# Shaping a nanobody against a staphylococcal YokE-like protein

The target is a YokE-like PH domain-containing protein from Staphylococcus.

Target sequence: MILDKINPNDLFPTEQIESSVLGKMAYPMNGEIKIFEAAYVATNERLILNVDMAGEFYYRNIGYNEIQNVKLTEEALDITFEIGTFTLKDFNYEEAEQFVDYIQNK

Starting nanobody, numbered sequentially along the chain: QLQLVESGGGLVQAGGSLRLSCTASGSGDVMGWFRQGPGKEREFVAYIPVLFGIPYYADSVKGRFTISRDNAKNTLYLQMNSLKSEDTAVYYCAATNIINDQLDTVWGKGTRVTVSS

Predicted complex (target, then binder):
Amino acid sequence: MILDKINPNDLFPTEQIESSVLGKMAYPMNGEIKIFEAAYVATNERLILNVDMAGEFYYRNIGYNEIQNVKLTEEALDITFEIGTFTLKDFNYEEAEQFVDYIQNK
Amino acid sequence: QLQLVESGGGLVQAGGSLRLSCTASGSGDVMGWFRQGPGKEREFVAYIPVLFGIPYYADSVKGRFTISRDNAKNTLYLQMNSLKSEDTAVYYCAATNIINDQLDTVWGKGTRVTVSS
Repeated sequence: MILDKINPNDLFPTEQIESSVLGKMAYPMNGEIKIFEAAYVATNERLILNVDMAGEFYYRNIGYNEIQNVKLTEEALDITFEIGTFTLKDFNYEEAEQFVDYIQNK
Repeated sequence: QLQLVESGGGLVQAGGSLRLSCTASGSGDVMGWFRQGPGKEREFVAYIPVLFGIPYYADSVKGRFTISRDNAKNTLYLQMNSLKSEDTAVYYCAATNIINDQLDTVWGKGTRVTVSS
């Protein structure tokens, strides 16, 4: 599972995972829409975006001050940064609500 | 609406280099370059995923062209080295998103590259 791929040794000594949302990312690839396993992970220090692109694991560290907008609907959880918008779908809504509440208080 | 404006095209000798730029009013999930040579269909050149993944290239340009993006300037680049006459084309910047569960691609107006022998 994508959340098991987060290596604890990549966290700062005082860093704890406080909230996470597992879902899917739809992505344009080779003229098609591909669906990948993805997650938002919020720690006391940062937001970590995680994607499993057919066995290639990618992550991106985002400081809370880099978040420009957060939009949660029943269909999508969008987070907008300077470089673009990440859209997470197919998530547990209650987990997404708790996640949004957490990051809006950071 | 997302707008893309290419620049940097021109005349260059075979073996030379040229850098194309594309200024964007926003981004897509994937941004890239296509080209259309004389009497040919538009063909893929390079893509760069905006958030994740690595760039990928058409076989005909691998090792010679490099795509990159400057987040601060919201600008996409294509560095073209070791240019050949077959690289002569109008080059188009493109941004692709998913809208209503379908791919949606926005195109620039194009910039002409001519490679002389």

All structures and binding effects described here are computed, not measured.

## Around target Y27 and P28

Problem: What does P49V do to the starting binder?

Solution: The modelled interface improves, and this design becomes the reference. Binder P49 rests against target Y27, while valine also reaches target M53, a plausible fit for a small hydrophobic branch. Neighbouring contacts shift too: binder I54 gains target M53, and binder D29 loses a backbone hydrogen bond to target Y27.

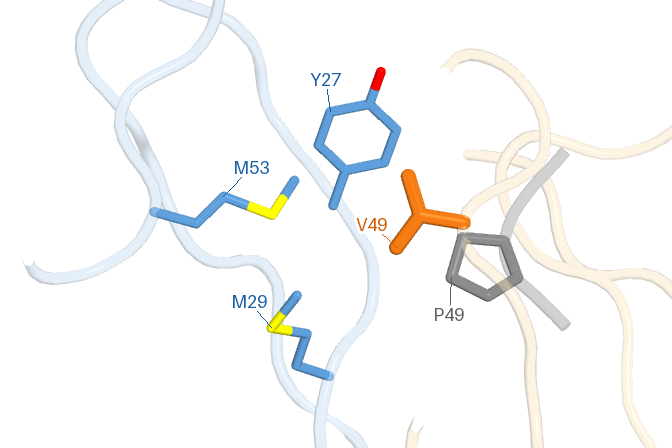
P49V beside target Y27, M29 and M53, with the old side chain gray, the new one orange and target residues blue. The close-ups each come from a single predicted structure, whose polar contacts are dashed; the description keeps to bonds found in a majority of the models.

Problem: How does V49P/I54V/Q102V compare?

Solution: It is predicted to bind more weakly, so the reference stays. Binder positions 49 and 54 both lose target M53, and the shorter V54 only grazes target Y58. Binder position 102 remains peripheral. Thinner hydrophobic packing is a likely cause.

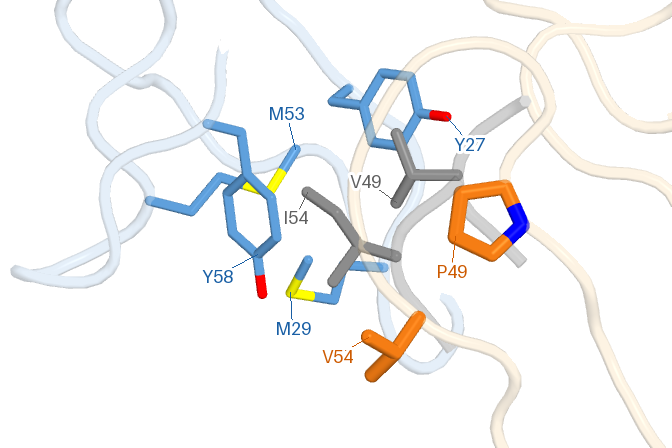
V49P/I54V with target Y27, M29, M53 and Y58.

Problem: What follows from V30T/T96E/Q102E?

Solution: The modelled interaction gets stronger, and all three mutations carry forward. Binder T30 keeps valine's contact with target P28 and adds a hydrogen bond to its backbone. Binder E96 reaches beyond target P28 to hydrogen-bond with the backbone of target loop residues N30 and G31, while binder E102 just skims target I33. Pairing polar side chains with exposed backbone probably helps, though no mutation can take sole credit.

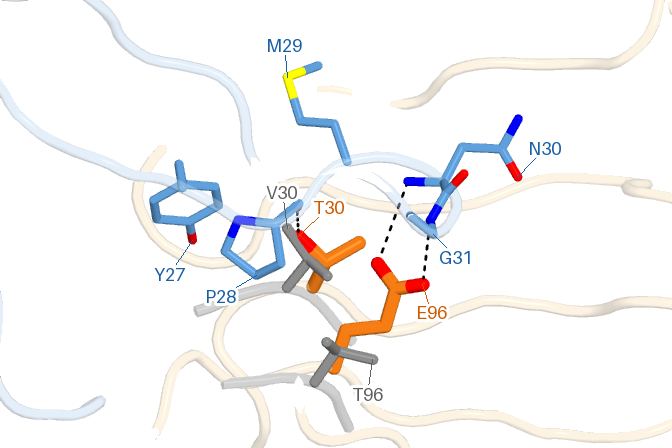
V30T/T96E along target Y27 to G31.

## The target's hydrophobic strands

Problem: How does the binder respond to L51F/I54T/E96D?

Solution: The modelled interface deteriorates sharply, and the design is dropped. Binder F51 gains target I62 and I83 but gives up leucine's packing and backbone hydrogen bond with target Y27. Binder T54 loses target M53. Binder D96 keeps glutamate's charge yet loses both loop hydrogen bonds, presumably because it is one carbon shorter.

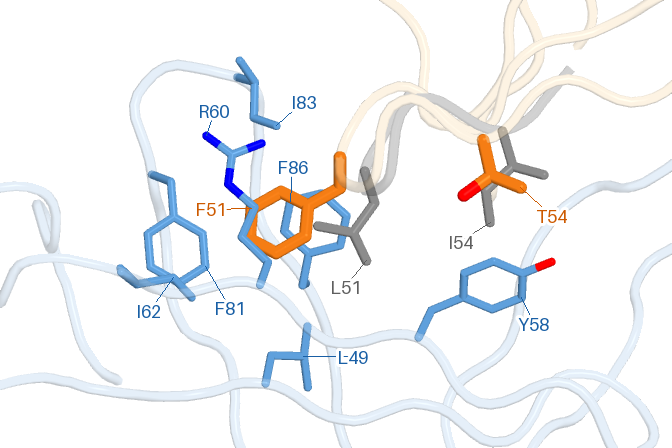
L51F/I54T among target L49, Y58, R60, I62, F81, I83 and F86.

Problem: Where does Y47K/F52M/E102D leave the design?

Solution: It is less likely to bind, by the model, and the reference holds. Binder M52 retains most of phenylalanine's partners on the target strands but misses M53. Binder K47 loses tyrosine's contact with target N30, and hydrogen bonds from binder T30 to target P28 and binder E96 to target N30 disappear. Removing either aromatic ring may loosen the fit.

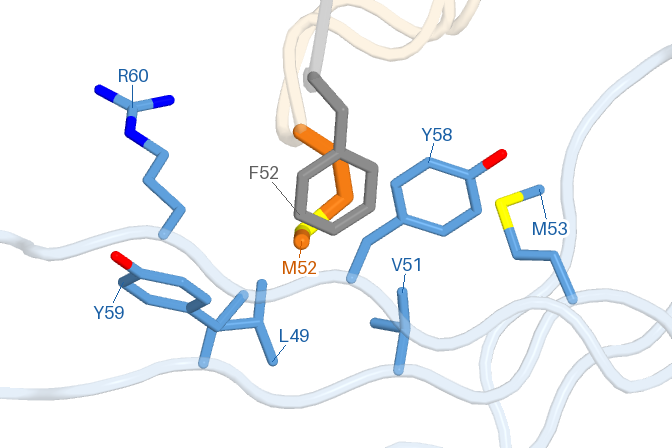
F52M against target L49, V51, M53 and Y58 to R60.

Problem: What is the effect of V49M/I54W/Y56G?

Solution: The combination is predicted to be damaging and is not kept. The larger binder residues M49 and W54 find no new partners, while glycine removes the ring of binder Y56 from target M29. Binder F52 trades target Y58 and Y59 for F86, suggesting that the added bulk displaces it.

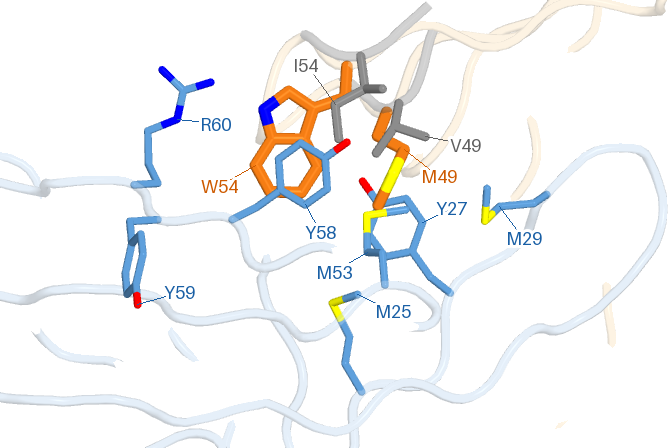
V49M/I54W near target Y27, M29, M53 and Y58.

## The target's Y27 strand and adjoining loop

Problem: How does S27G/T30Y/L51E fare?

Solution: By the model, it is far less likely to bind, and it is set aside. No reliable pose emerges, so its contacts cannot be read. In the reference, binder L51 nestles among target Y27, L49, F81 and F86, where burying a charged glutamate would probably be costly. The other mutations may contribute as well.

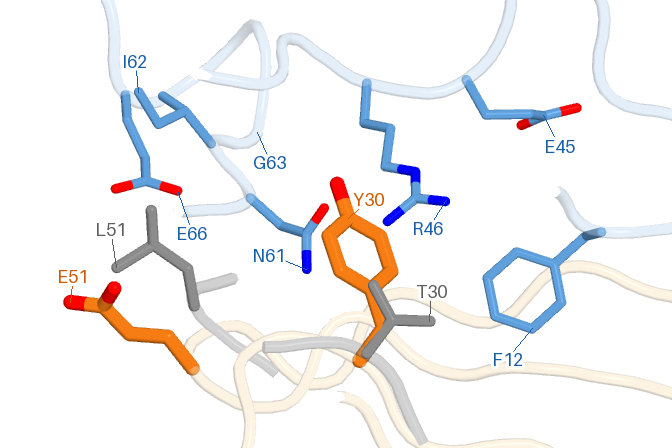
T30Y/L51E, with the old binder laid onto the new pose, near target F12, E45, R46, N61 and I62.

Problem: What about T30Y alone?

Solution: The modelled interaction gets much weaker, so threonine stays. Binder Y30 lies against target Y27 and P28 and bonds to the backbone of target A26, but threonine's hydrogen bond to target P28 is gone. Binder E96 also loses its bond to target N30. The ring seems too large to fit without disturbing its neighbours.

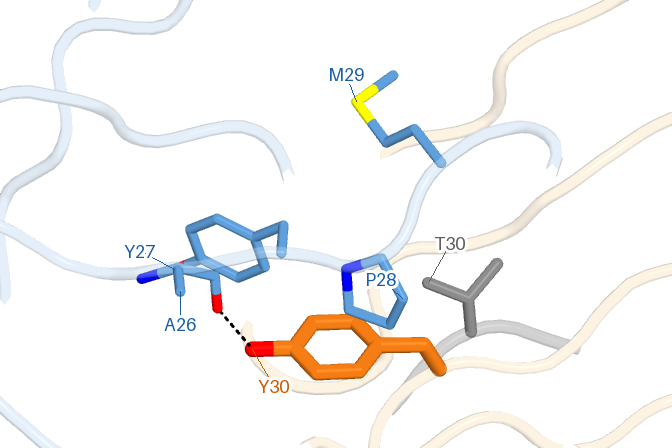
T30Y beside target A26 to M29.

Problem: What happens with Y47G/Y56F/I98P?

Solution: Weaker binding is predicted, leaving the reference in place. Binder G47 has no side chain to meet target M29 and N30, and binder P98 loses isoleucine's contact with target Y27. Binder F56 still touches target M29. Both loop hydrogen bonds of binder E96 vanish, so they may depend on the surrounding packing.

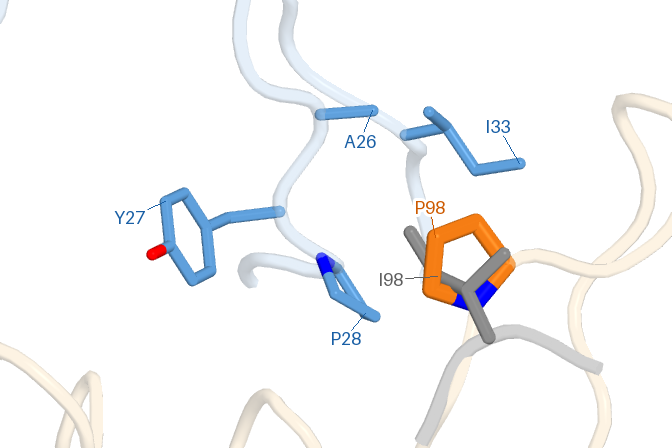
I98P with target A26, Y27, P28 and I33.

Problem: What does D29R/P55T/N100G bring?

Solution: This design is predicted to bind more tightly and becomes the reference. Binder R29 preserves aspartate's contacts with target Y27 and P28, and its longer side chain also lies against target F86 and hydrogen-bonds to the backbone of target T85. Binder positions 55 and 100 make no lasting target contact before or after. Arginine's reach is the visible explanation, although it is not tested alone.

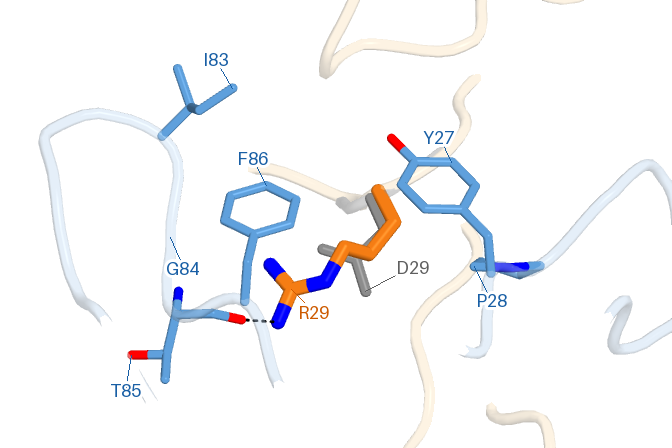
D29R near target Y27, P28, T85 and F86.

Problem: How does Y56T/E96L/L103V alter the picture?

Solution: It is predicted to be severely damaging and is discarded. Binder L96 still touches target P28, but a hydrocarbon side chain cannot replace glutamate's hydrogen bonds to the loop. Binder T56 loses target M29, and binder V103 exchanges target G31 for E32. Binder R29 also swaps its bonds to target Y27 and T85 for one to A26, suggesting a wider shift.

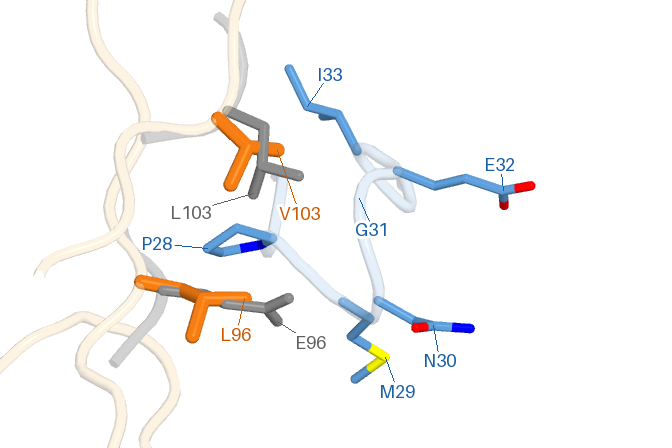
E96L/L103V along target P28 to I33.

## Around target M53 and Y58

Problem: What does V49M do by itself?

Solution: The modelled interface deteriorates, and valine remains. Both side chains touch target Y27, M29 and M53, and binder V50 even gains contacts, so the contacts do not explain the result. Methionine's extra length and flexibility may carry a cost.

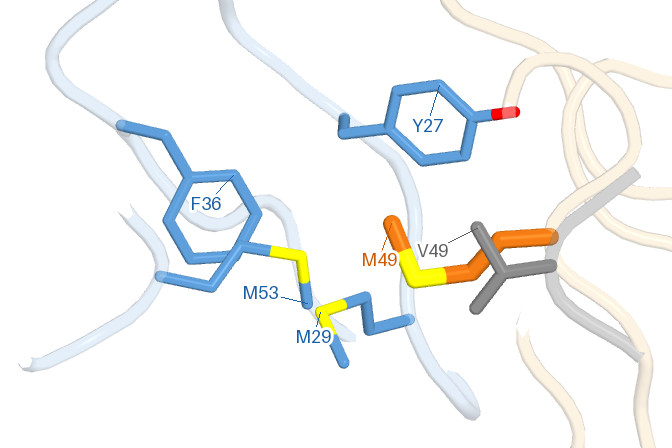
V49M among target Y27, M29, F36 and M53.

Problem: How does V49P/I99V/G100D turn out?

Solution: The model makes it much less likely to bind, so the reference stands. Its pose is too uncertain to interpret. Of the binder residues replaced, only V49 steadily contacts the target, but the starting design accommodates proline there. Losing the flexible glycine at binder position 100 could therefore matter too.

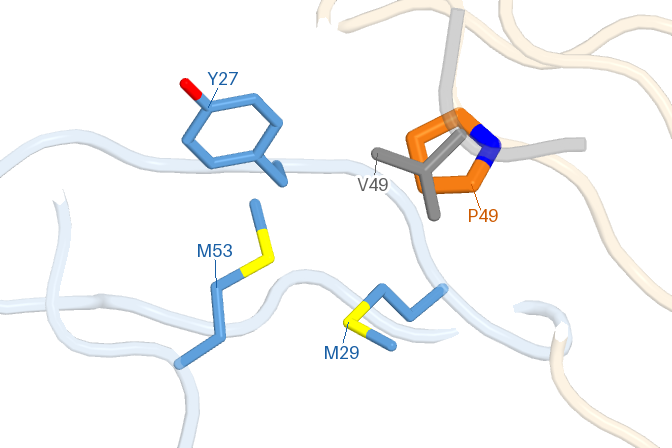
V49P with target Y27, M29 and M53.

Problem: What comes of R29L/V49L/E96T?

Solution: The modelled interaction gets weaker, and none of these mutations is retained. Binder L29 keeps the backbone bond to target Y27 but loses target T85 and F86. Binder L49 meets the same partners as valine, while binder T96 no longer reaches target N30 and G31. The missing hydrogen bonds plausibly outweigh new contacts elsewhere.

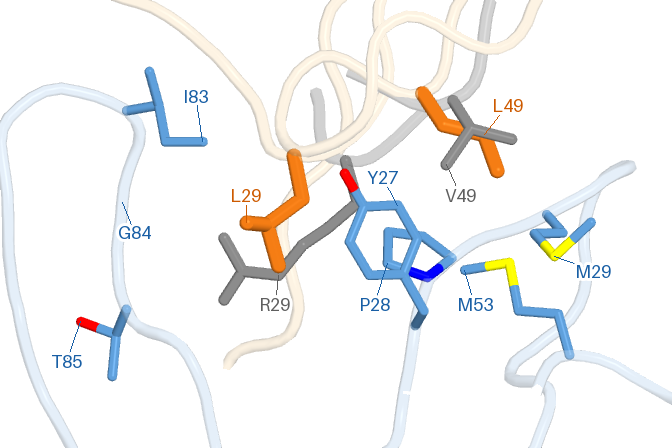
R29L/V49L near target Y27, P28, M53, I83 and T85.

Problem: How does F52Y/Y56D/E102F compare with the reference?

Solution: It is predicted to bind far more weakly and goes no further. Binder Y52 keeps phenylalanine's partners and adds a hydrogen bond to target Y27, but binder R29 loses its hold on that residue. Binder D56 and V49 both lose target M29, and binder F102 merely brushes target I33. Uncovering the methionine and disturbing the backbone pairing may both contribute.

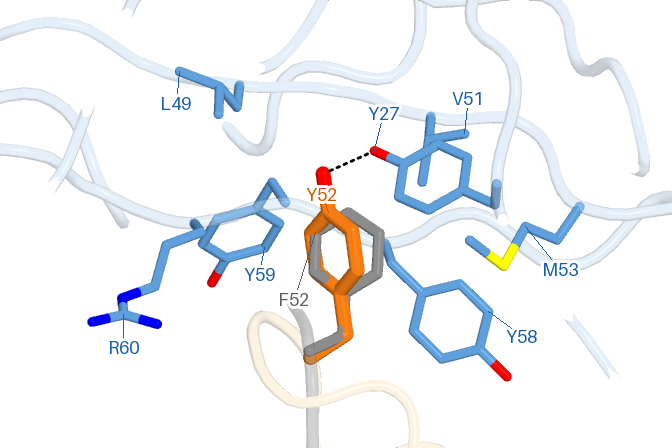
F52Y with target Y27, V51, M53 and Y58 to R60.

Problem: What is the result of I54L?

Solution: It is predicted to be tolerated, with essentially no change, and the reference keeps isoleucine. Binder L54 maintains the contact with target Y58 and adds target M53. These equally sized hydrophobic side chains appear interchangeable here.

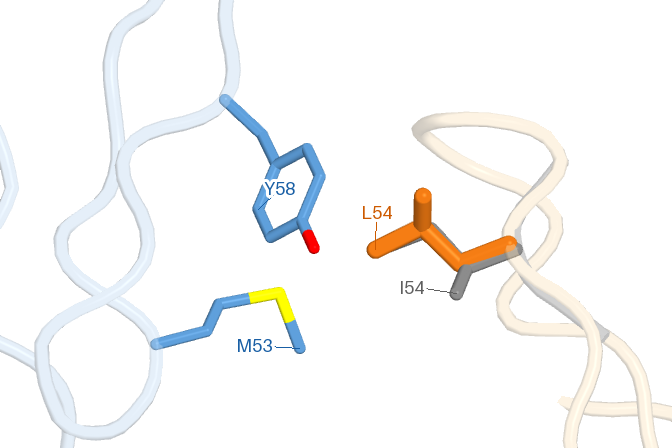
I54L beside target M53 and Y58.

## The whole interface

The best design carries D29R/V30T/P49V/P55T/T96E/N100G/Q102E. Its interface is modelled with confidence, and it is predicted to bind far more tightly than the start.

Final sequence: QLQLVESGGGLVQAGGSLRLSCTASGSGRTMGWFRQGPGKEREFVAYIVVLFGITYYADSVKGRFTISRDNAKNTLYLQMNSLKSEDTAVYYCAAENIIGDELDTVWGKGTRVTVSS

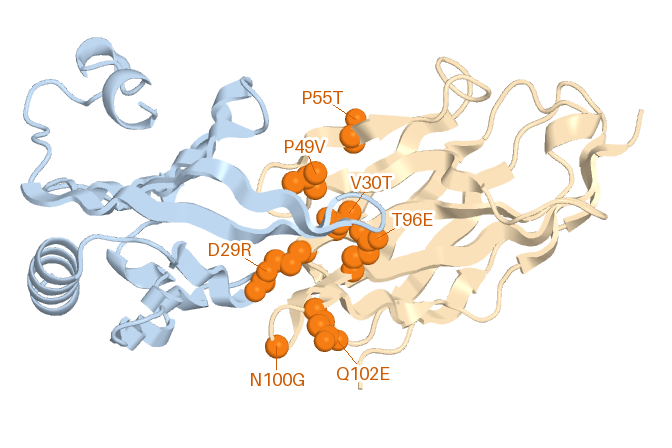
The final complex, with the target pale blue, the binder pale orange and side chains that differ from the start as orange spheres.

The predictions favor a binder that hydrogen-bonds to the target's backbone: a long arginine at binder position 29 for target T85, a small threonine at 30 for target P28, and a glutamate at 96 for target N30 and G31. Binder D101 adds a salt bridge to target K89.

They also favor closely fitted hydrophobic packing, with compact valine at binder position 49, leucine at 51, phenylalanine at 52 and isoleucine or leucine at 54. Aromatic rings at binder positions 47 and 56 cover target M29, while binder I98 and L103 cover target P28 and I33.

The clearest things to avoid, each tested alone, are tyrosine at binder position 30 and methionine at 49. Combined mutations also argue against a charge at 51, shorter or nonpolar residues at 96, and removing the rings at 47 and 56.